Fitting a minibinder to a YceI-like lipid-binding protein

This site posed the problem of covering a largely greasy surface while accommodating the charges scattered around it. The target was a lipid/polyisoprenoid-binding YceI-like domain-containing protein from the Terrabacteria group, and it presented aliphatic and aromatic side chains alongside lysines, arginines and backbone groups available for hydrogen bonding.

The target sequence was: MAKSVWVVDNSHSLVEFAVRHMMIATVKGRFTQVEGRIEVDPADITGAYFEGSVPVASINTADSARDDHLRSADFFDAQNYPTLTFKSTKVERAGDGYKLTGDLTIRGVTKPVTFDLEFAGVGKDPWGNEKIGFSATGKINRKDFGLTWNAVLETGGVLVGEEVKIELHLEAARQA

The starting 63-residue minibinder was: EPFFDFSKFSKEQLEEMLEELEKEFREAVENDDFDGAGGYLAYFILYSLVKYDIMQELKKFDQ

Folding the sequences together gives this model.
């Protein structure tokens, strides 16, 4: 069966991030808009191609002053680099799920990233439209974060959160 | 509200932290040191949030 094209449904998709610190508080932010498409045969996820973009301007950390700074040239630089982009290069089986690898571009710098990908299935919405679902997660932990300033922070008694988690929950509608 | 509490540090400590943060971020990008799942995106977000909170605390010494 040939691959079909599925267009990401922004209203039923999430791109969010969280910083977890010792189970006391989880601080969350999100990008409130996402566009993308998925080329996949649902019978063989390993052949899938994922492409997406996220407007930097849609960043929302629930603090308008912080969000303005994150859009500025000191951070994401939305004026010159208005979107984060991802284009997959490989999907592999990994245990009960998959690894999704692709090229992520932030502020003009492209790096390969890998997410843990879960296929949620194909179904129909209440209006009969065919939908496909995926969840993707990625994280870094304390050991990946700041060996040098980790020592400074420990001297000062500050513990940065143990992990930063990225969560993508994607729902897409069949186009063709 | 800040993601991280840097309020107990002196101005000099905060300046040192910021310098080390920038150096480490630059080195991570140059060395492609993002071998965690979702690493580059997660690291860029963490760096940005930490940097912003340090900068906001530093502003208090300029008033």
């Amino acid at each position: 069966m040939a691959k079909s094209v599925w267009v990401v449904d922004n209203s039923h998709s999430l791109v969010e991030f969280a910083v977890r610190h010792m189970m006391i508080a989880t601080v969350k932010g999100r990008f409130t808009q996402v566009e993308g498409r998925i080329e996949v045969d649902p019978a063989d996820i390993t052949g899938a191609y994922f492409e997406g973009s996220v407007p930097v301007a849609s960043i929302n950390t629930a603090d308008s002053a912080r969000d303005d700074h994150l859009r500025s040239a000191d951070f994401f630089d939305a004026q010159n680099y208005p979107t984060l982009t991802f284009k997959s290069t490989k999907v592999e089986r990994a245990g009960d799920g998959y690894k999704l690898t692709g090229d992520l571009t932030i502020r003009g710098v492209t790096k390969p990233v890998t997410f843990d990908l879960e296929f949620a299935g194909v179904g129909k919405d209440p209006w009969g439209n065919e939908k496909i679902g995926f969840s993707a997660t990625g994280k870094i932990n304390r050991k990946d974060f700041g060996l040098t300033w980790n020592a400074v922070l420990e001297t000062g008694g500050v513990l940065v959160g143990e992990e930063v988690k990225i969560e993508l929950h994607l729902e897409a509608a069949r186009q063709a | 509200e800040p993601f991280f509490d840097f309020s107990k540090f002196s101005k000099e400590q905060l300046e040192e932290m910021l310098e080390e943060l920038e150096k480490e971020f630059r080195e991570a990008v140059e060395n492609d040191d993002f071998d965690g799942a979702g690493g580059y995106l997660a690291y860029f977000i963490l760096y940005s949030l930490v940097k912003y909170d340090i900068m906001q605390e530093l502003k208090k010494f300029d008033q």

All structures and changes in binding described here came from computer prediction, with nothing measured at the bench. In the starting model, the binder's second helix supplied much of the hydrophobic contact, with its first helix and loops touching the target as well. Each candidate was made from the running best, initially the starting design.

For the Glu1Gln variant, the predicted strength of binding stayed about the same. The binder's first residue hydrogen bonded to target Asp63 and Arg66 through its backbone, and glutamine kept both bonds, which probably explained why losing the side-chain charge mattered little. The swap was not kept.

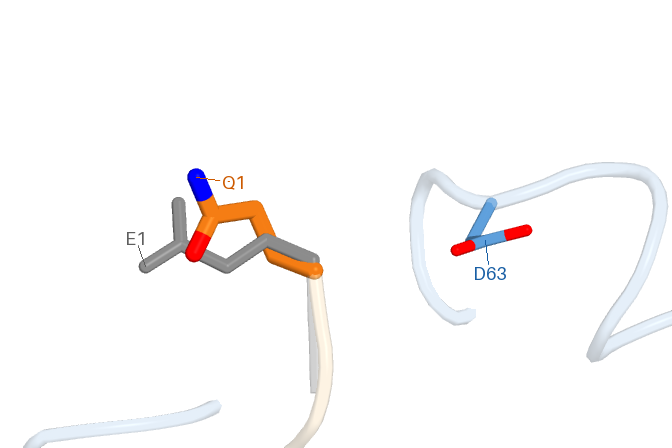
Glu1Gln near target Asp63, with the old side chain in gray, the new one in orange and the target in blue. Throughout, dashed lines are the polar contacts of just the one model drawn; a bond that most other predictions lack is treated as absent in the text.

In terms of predicted binding, Ser48Val was a large improvement over the running best. Serine, on the second helix, had packed only against target Phe75, whereas valine reached Leu70, Phe75 and Phe76. A branched hydrocarbon plausibly filled this nonpolar patch better than a small hydroxyl-bearing side chain. The swap was carried forward.

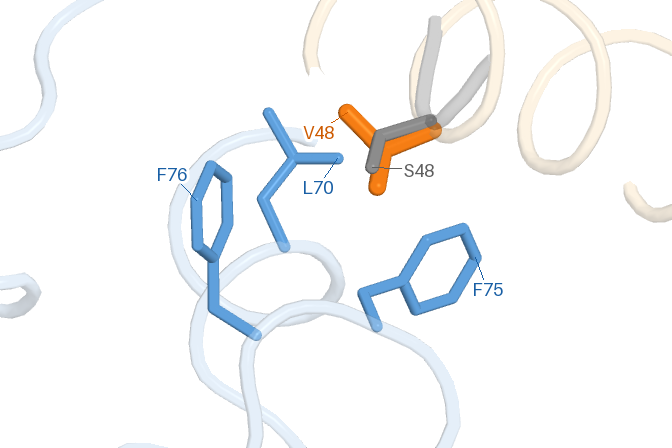
Ser48Val with target Leu70, Phe75 and Phe76.

Next came Phe6Trp + Ala37Tyr + Tyr52Leu; relative to the running best, predicted binding deteriorated sharply, and the binder could not be placed with confidence. Beforehand, binder Phe6 had lacked a steady partner, loop residue Ala37 had lain against target Gly138 with a backbone bond to Lys139, and binder Tyr52 had covered target Arg66, His69 and Phe75. The damage could not be assigned to any one swap.

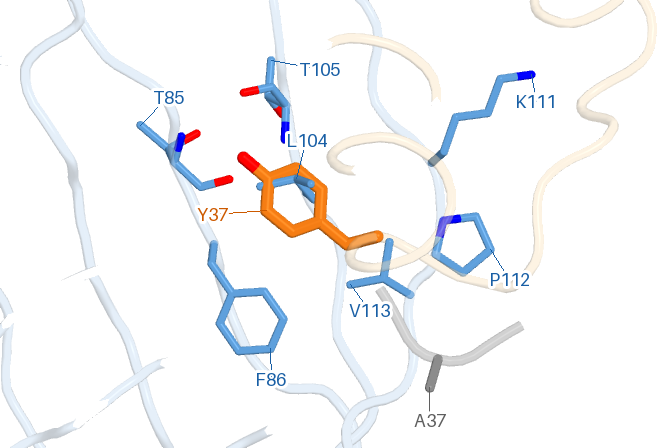
Ala37Tyr laid onto the earlier design's pose, with target residues including Phe86, Leu104, Lys111 and Val113.

For the Glu1Pro variant, the computed strength of binding held steady. Proline preserved the backbone hydrogen bond to target Arg66, again suggesting that the side chain at this terminus counted for little. The running best stayed as it was.

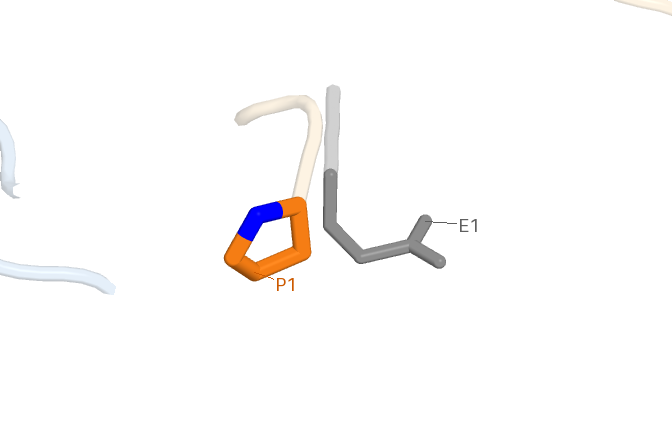
Glu1Pro, with no target residue close enough to be drawn.

In terms of modelled binding, Leu49Gln was a step backward. This second-helix leucine had only grazed target Val19, Arg66 and Leu70, and glutamine made similarly faint contact with Phe17 and Val19. Elsewhere, binder Ala42 lost its packing against target Val164 and Ile166. A polar amide may have been costly in such oily surroundings, even at a lightly engaged position.

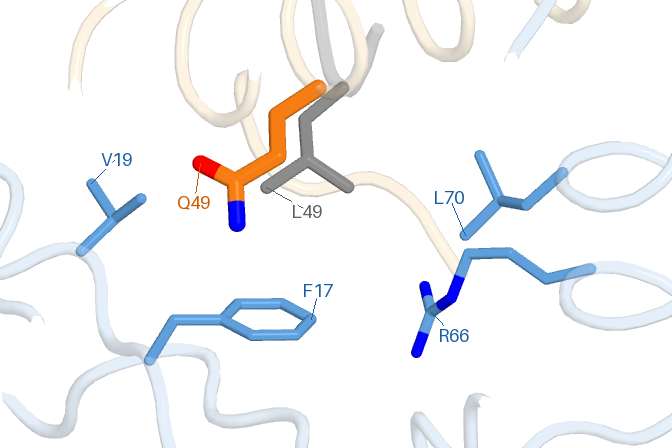
Leu49Gln with target Phe17, Val19, Arg66 and Leu70.

With Tyr43Leu, predicted binding persisted essentially unchanged relative to the running best. The second-helix tyrosine had rested on target Phe145, while leucine met Ile140 and Trp149 instead. One set of hydrophobic contacts apparently compensated for the other, and tyrosine was retained.

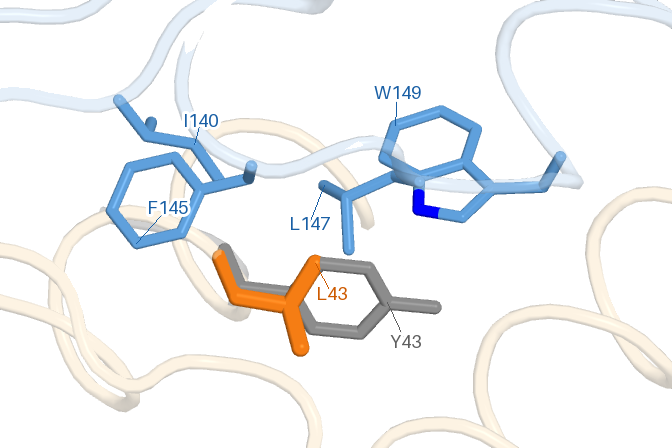
Tyr43Leu with target Ile140, Phe145, Leu147 and Trp149.

For the Phe34Met + Ala37Tyr + Lys59Leu variant, the expected strength of binding shrank greatly, and no reliable arrangement of the complex emerged. Binder Phe34 had leaned on target Lys111, and binder Lys59 had only brushed target His69. Both candidates containing Ala37Tyr had now fared badly, making a bulky ring so close to the target strand a reasonable suspect, although that swap was never isolated.

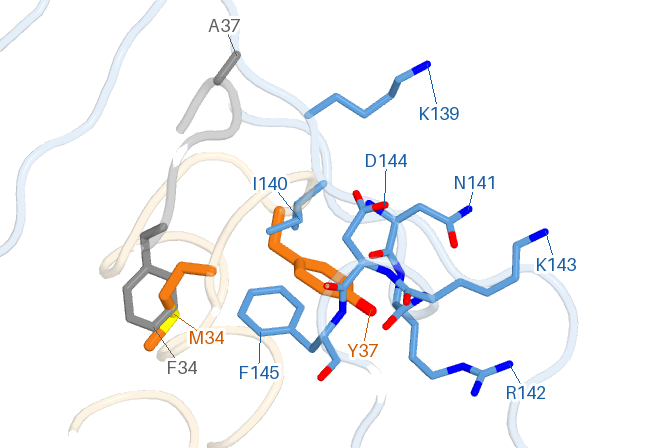
Ala37Tyr and Phe34Met laid onto the earlier design's pose, with target Lys139 through Phe145.

In terms of predicted binding, Val48Ala was a large step backward. Alanine kept target Phe75 but lost Leu70 and Phe76, returning to the contacts that serine had made. Since alanine also lacked a hydroxyl, valine's advantage seemed to depend on having enough hydrocarbon to span the patch.

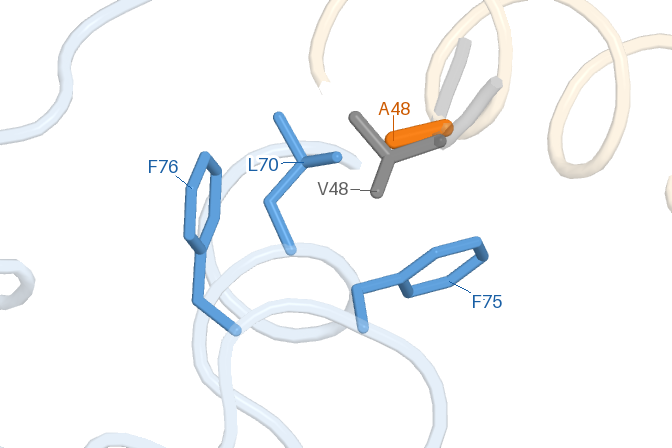
Val48Ala with target Leu70, Phe75 and Phe76.

The next candidate was Glu1Pro + Ala37Glu + Val50Thr; relative to the running best, predicted binding improved. Binder Pro1 kept the backbone bond to target Arg66. Binder Glu37 preserved alanine's contacts with target Gly138 and Lys139 and added a salt bridge to Lys99, though it also pressed against the like-charged Asp116. On the second helix, Thr50 retained valine's packing against target Trp149 and added a hydrogen bond to Arg142. Either new polar contact could have helped, and proline alone had been neutral, but the credit could not be divided. All three swaps were carried forward.

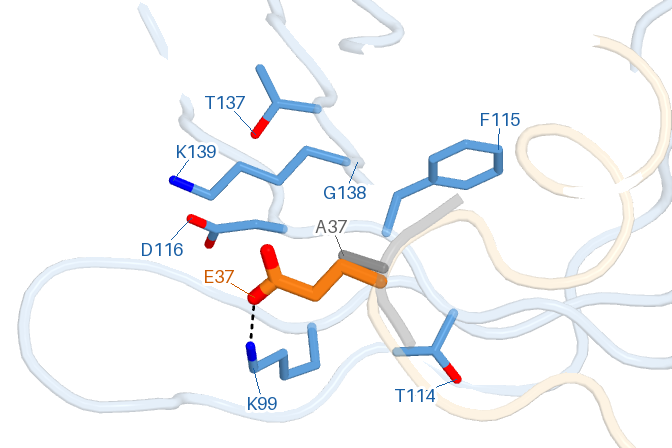
Ala37Glu with target residues including Lys99, Asp116, Gly138 and Lys139.

For the Met17Asn + Gly38Phe + Lys51Arg variant, the predicted strength of binding fell steeply, leaving the binder's position uncertain. Binder Met17 had packed against target Trp149, binder Gly38 had shared a backbone hydrogen bond with target Thr114, and binder Lys51 had engaged target Asp74 and Phe75. A phenyl ring replacing glycine could have obstructed the close approach of the backbones, but the other swaps were also plausible causes.

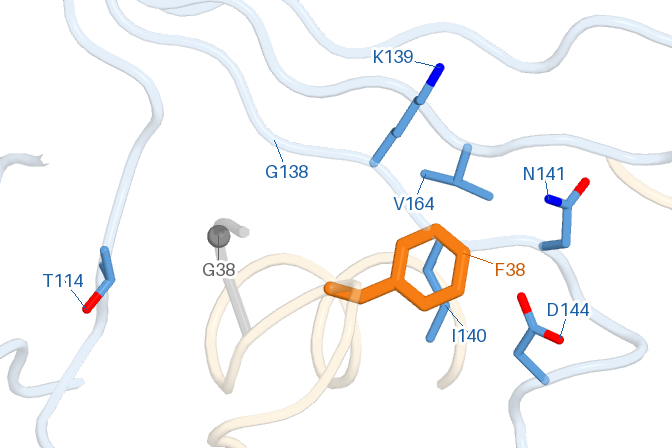
Gly38Phe laid onto the earlier design's pose, with target residues including Thr114, Gly138, Lys139 and Ile140.

In terms of computed binding, Tyr40Asn was a setback. The second-helix tyrosine had packed against target Leu104, Ile106, Val109 and Lys111, and hydrogen bonded to the backbones of Ile106 and Val109. Of these partners asparagine kept only Lys111. Its new bond to the backbone of target Pro112 apparently could not repay the loss.

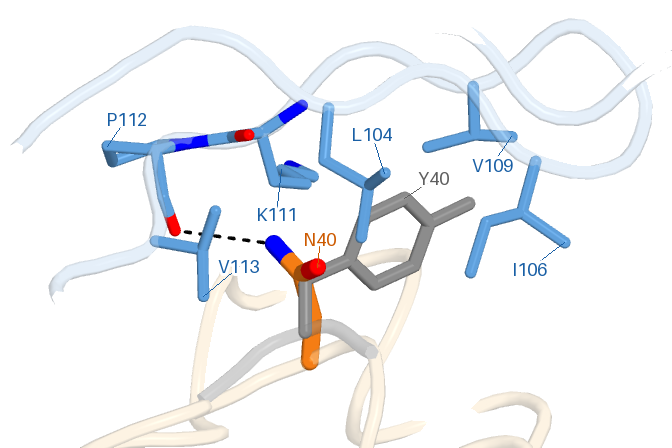
Tyr40Asn with target Leu104, Ile106, Val109, Lys111, Pro112 and Val113.

With Asp32Ala, predicted binding deteriorated relative to the running best. This loop aspartate had formed a salt bridge with target Lys111 and packed against it, whereas alanine scarcely reached the lysine. Losing the charge pair was the simplest explanation, although binder Leu41 also lost contact with target Phe115.

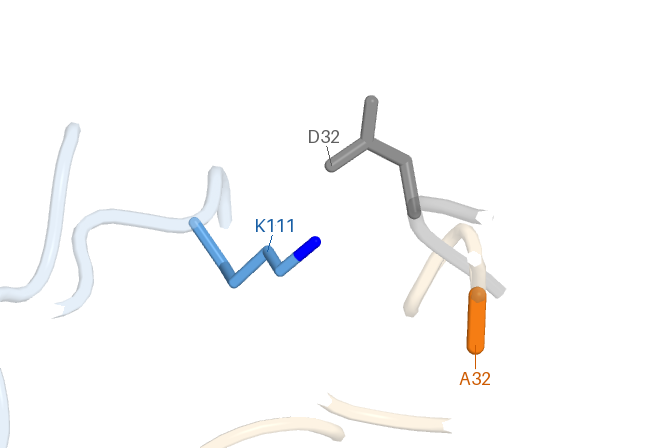
Asp32Ala beside target Lys111.

For the Glu20Asp variant, the modelled strength of binding was much the same. The first-helix glutamate had only skimmed target Thr148 and Trp149, and aspartate skimmed Trp149 alone. Shortening so marginal a side chain while keeping its charge presumably changed little, and the swap was not adopted.

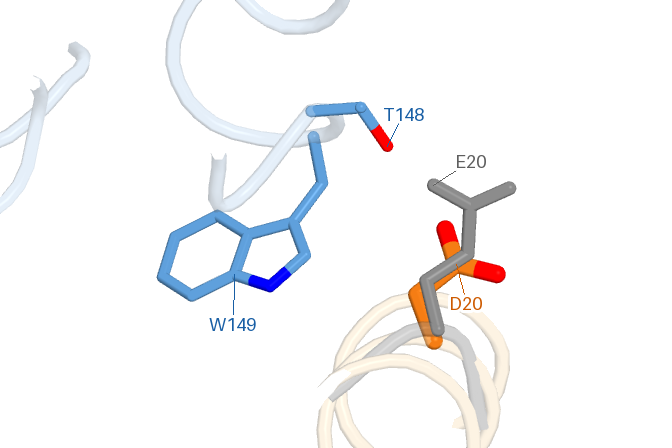
Glu20Asp with target Thr148 and Trp149.

In terms of predicted binding, Leu41Trp was neither a gain nor a loss. Leucine, on the second helix, had contacted target Leu104, Phe115 and Ile166, and tryptophan added Val15, Phe31, Leu84, Ile106 and Leu168. Meanwhile, binder Tyr40 lost its packing against target Leu104 and its bond to Val109. The pocket seemed to have room, but disturbing the neighbor may have offset the extra contact. Leucine stayed.

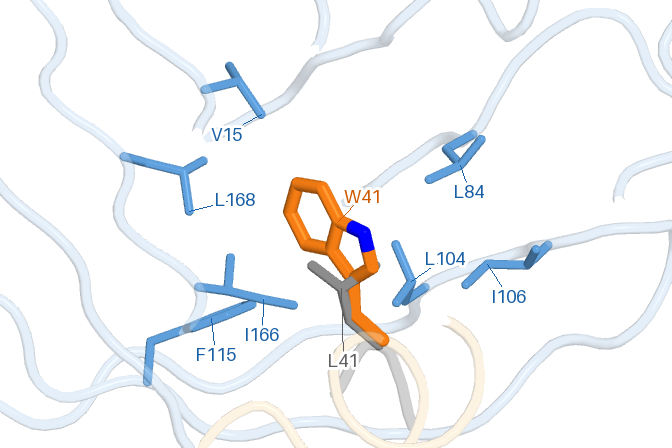
Leu41Trp with target Val15, Leu84, Leu104, Ile106, Phe115, Ile166 and Leu168.

Then came Tyr40Leu; relative to the running best, expected binding remained about level. Leucine made neither of tyrosine's hydrogen bonds but still packed against target Leu104, Ile106, Val109 and Lys111. Set beside the asparagine result, this suggested that nonpolar coverage was the main job of the position. The running best kept its tyrosine.

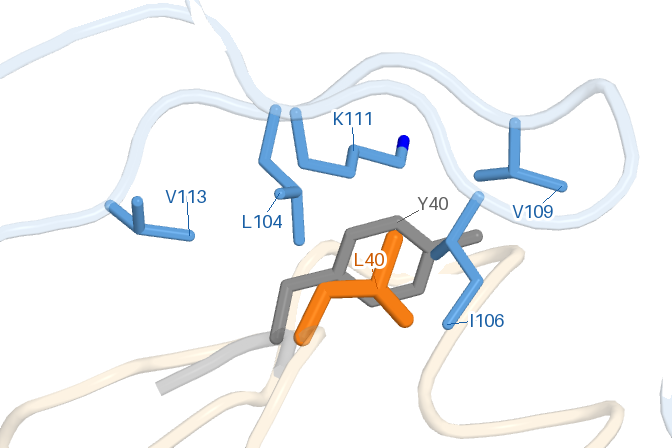
Tyr40Leu with target Leu104, Ile106, Val109, Lys111 and Val113.

For the Ala42Val variant, the predicted strength of binding grew. This second-helix alanine had touched target Ile140 and Ile166, and valine kept both while extending to Gly138 and Lys139. Its extra methyl groups probably filled spare space against the strand. Binder Gln13 also gained a hydrogen bond to target Glu154. This candidate became the running best.

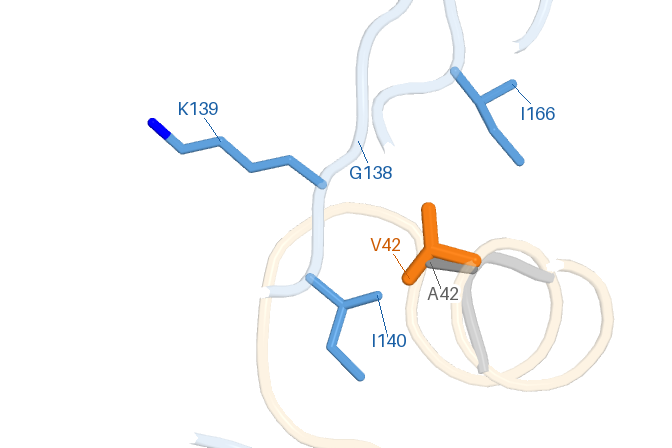
Ala42Val with target Gly138, Lys139, Ile140 and Ile166.

In terms of computed binding, Lys51Met was a major step backward, with no trustworthy placement of the binder. The second-helix lysine had lain against target Phe75 and hydrogen bonded to the backbone of Asp74. Methionine offered a similar long chain without the charged donor, so the amino group probably mattered, though there were no dependable new contacts to confirm it.

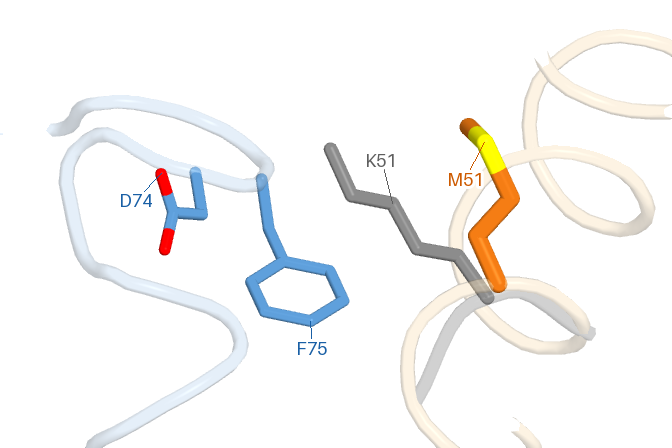
Lys51Met laid onto the earlier design's pose, with target Asp74 and Phe75.

With Pro2Ile, predicted binding weakened relative to the running best. Proline had made only glancing contact with target Val27 and Arg66, and isoleucine packed more fully against Val27. However, binder Pro1 lost its bond to target Arg66, and binder Phe3 lost target Phe17 and Val27 while gaining Arg142. Proline's rigidity may have held this loop in a shape that served its neighbors, and the swap was dropped.

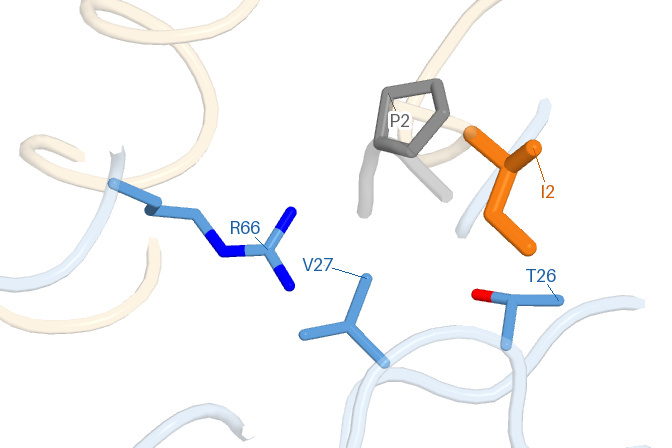
Pro2Ile with target Thr26, Val27 and Arg66.

The best design overall carried Glu1Pro + Ala37Glu + Ala42Val + Ser48Val + Val50Thr. It was predicted to bind far better than the start, with a confidently modelled interface.

Its sequence was: PPFFDFSKFSKEQLEEMLEELEKEFREAVENDDFDGEGGYLVYFILYVLTKYDIMQELKKFDQ

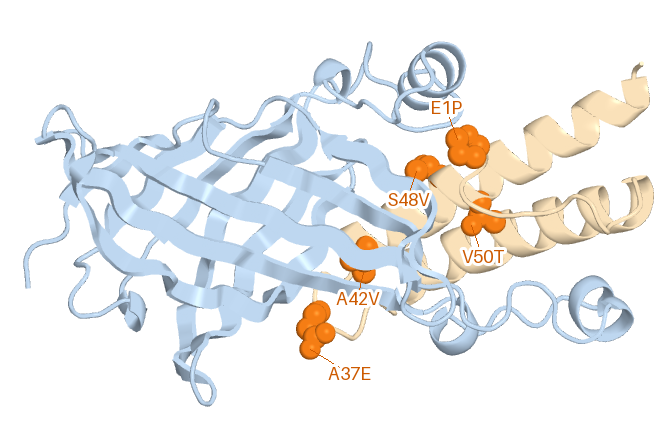
The whole final complex, with the target in pale blue, the binder in pale orange and the side chains that differ from the start as orange spheres.

Taken together, the predictions favored a binder whose second helix carried well-fitted nonpolar side chains. The clearest preferences were valine at binder position 48, spanning target Leu70, Phe75 and Phe76, and valine at binder position 42, against target Gly138 through Ile140. Binder position 40 appeared to need hydrophobic bulk, supplied by tyrosine or leucine, while positions 41 and 43 accepted other large hydrophobic residues without benefit.

Around that core, the predictions favored binder Asp32 opposite target Lys111, binder Lys51 at the backbone of target Asp74, and proline at binder position 2, with position 1 tolerant of change. Binder Glu37 and Thr50 were supported only as part of a combined swap, and the final model retained the threonine's bond to target Arg142 but not the glutamate's salt bridge to Lys99. On the binder, the predictions argued against serine or alanine at 48, polar amides at 40 and 49, and removing the charges at 32 or 51. Aromatic rings at 37 and 38 also looked worth avoiding, though that evidence came only from candidates with several swaps.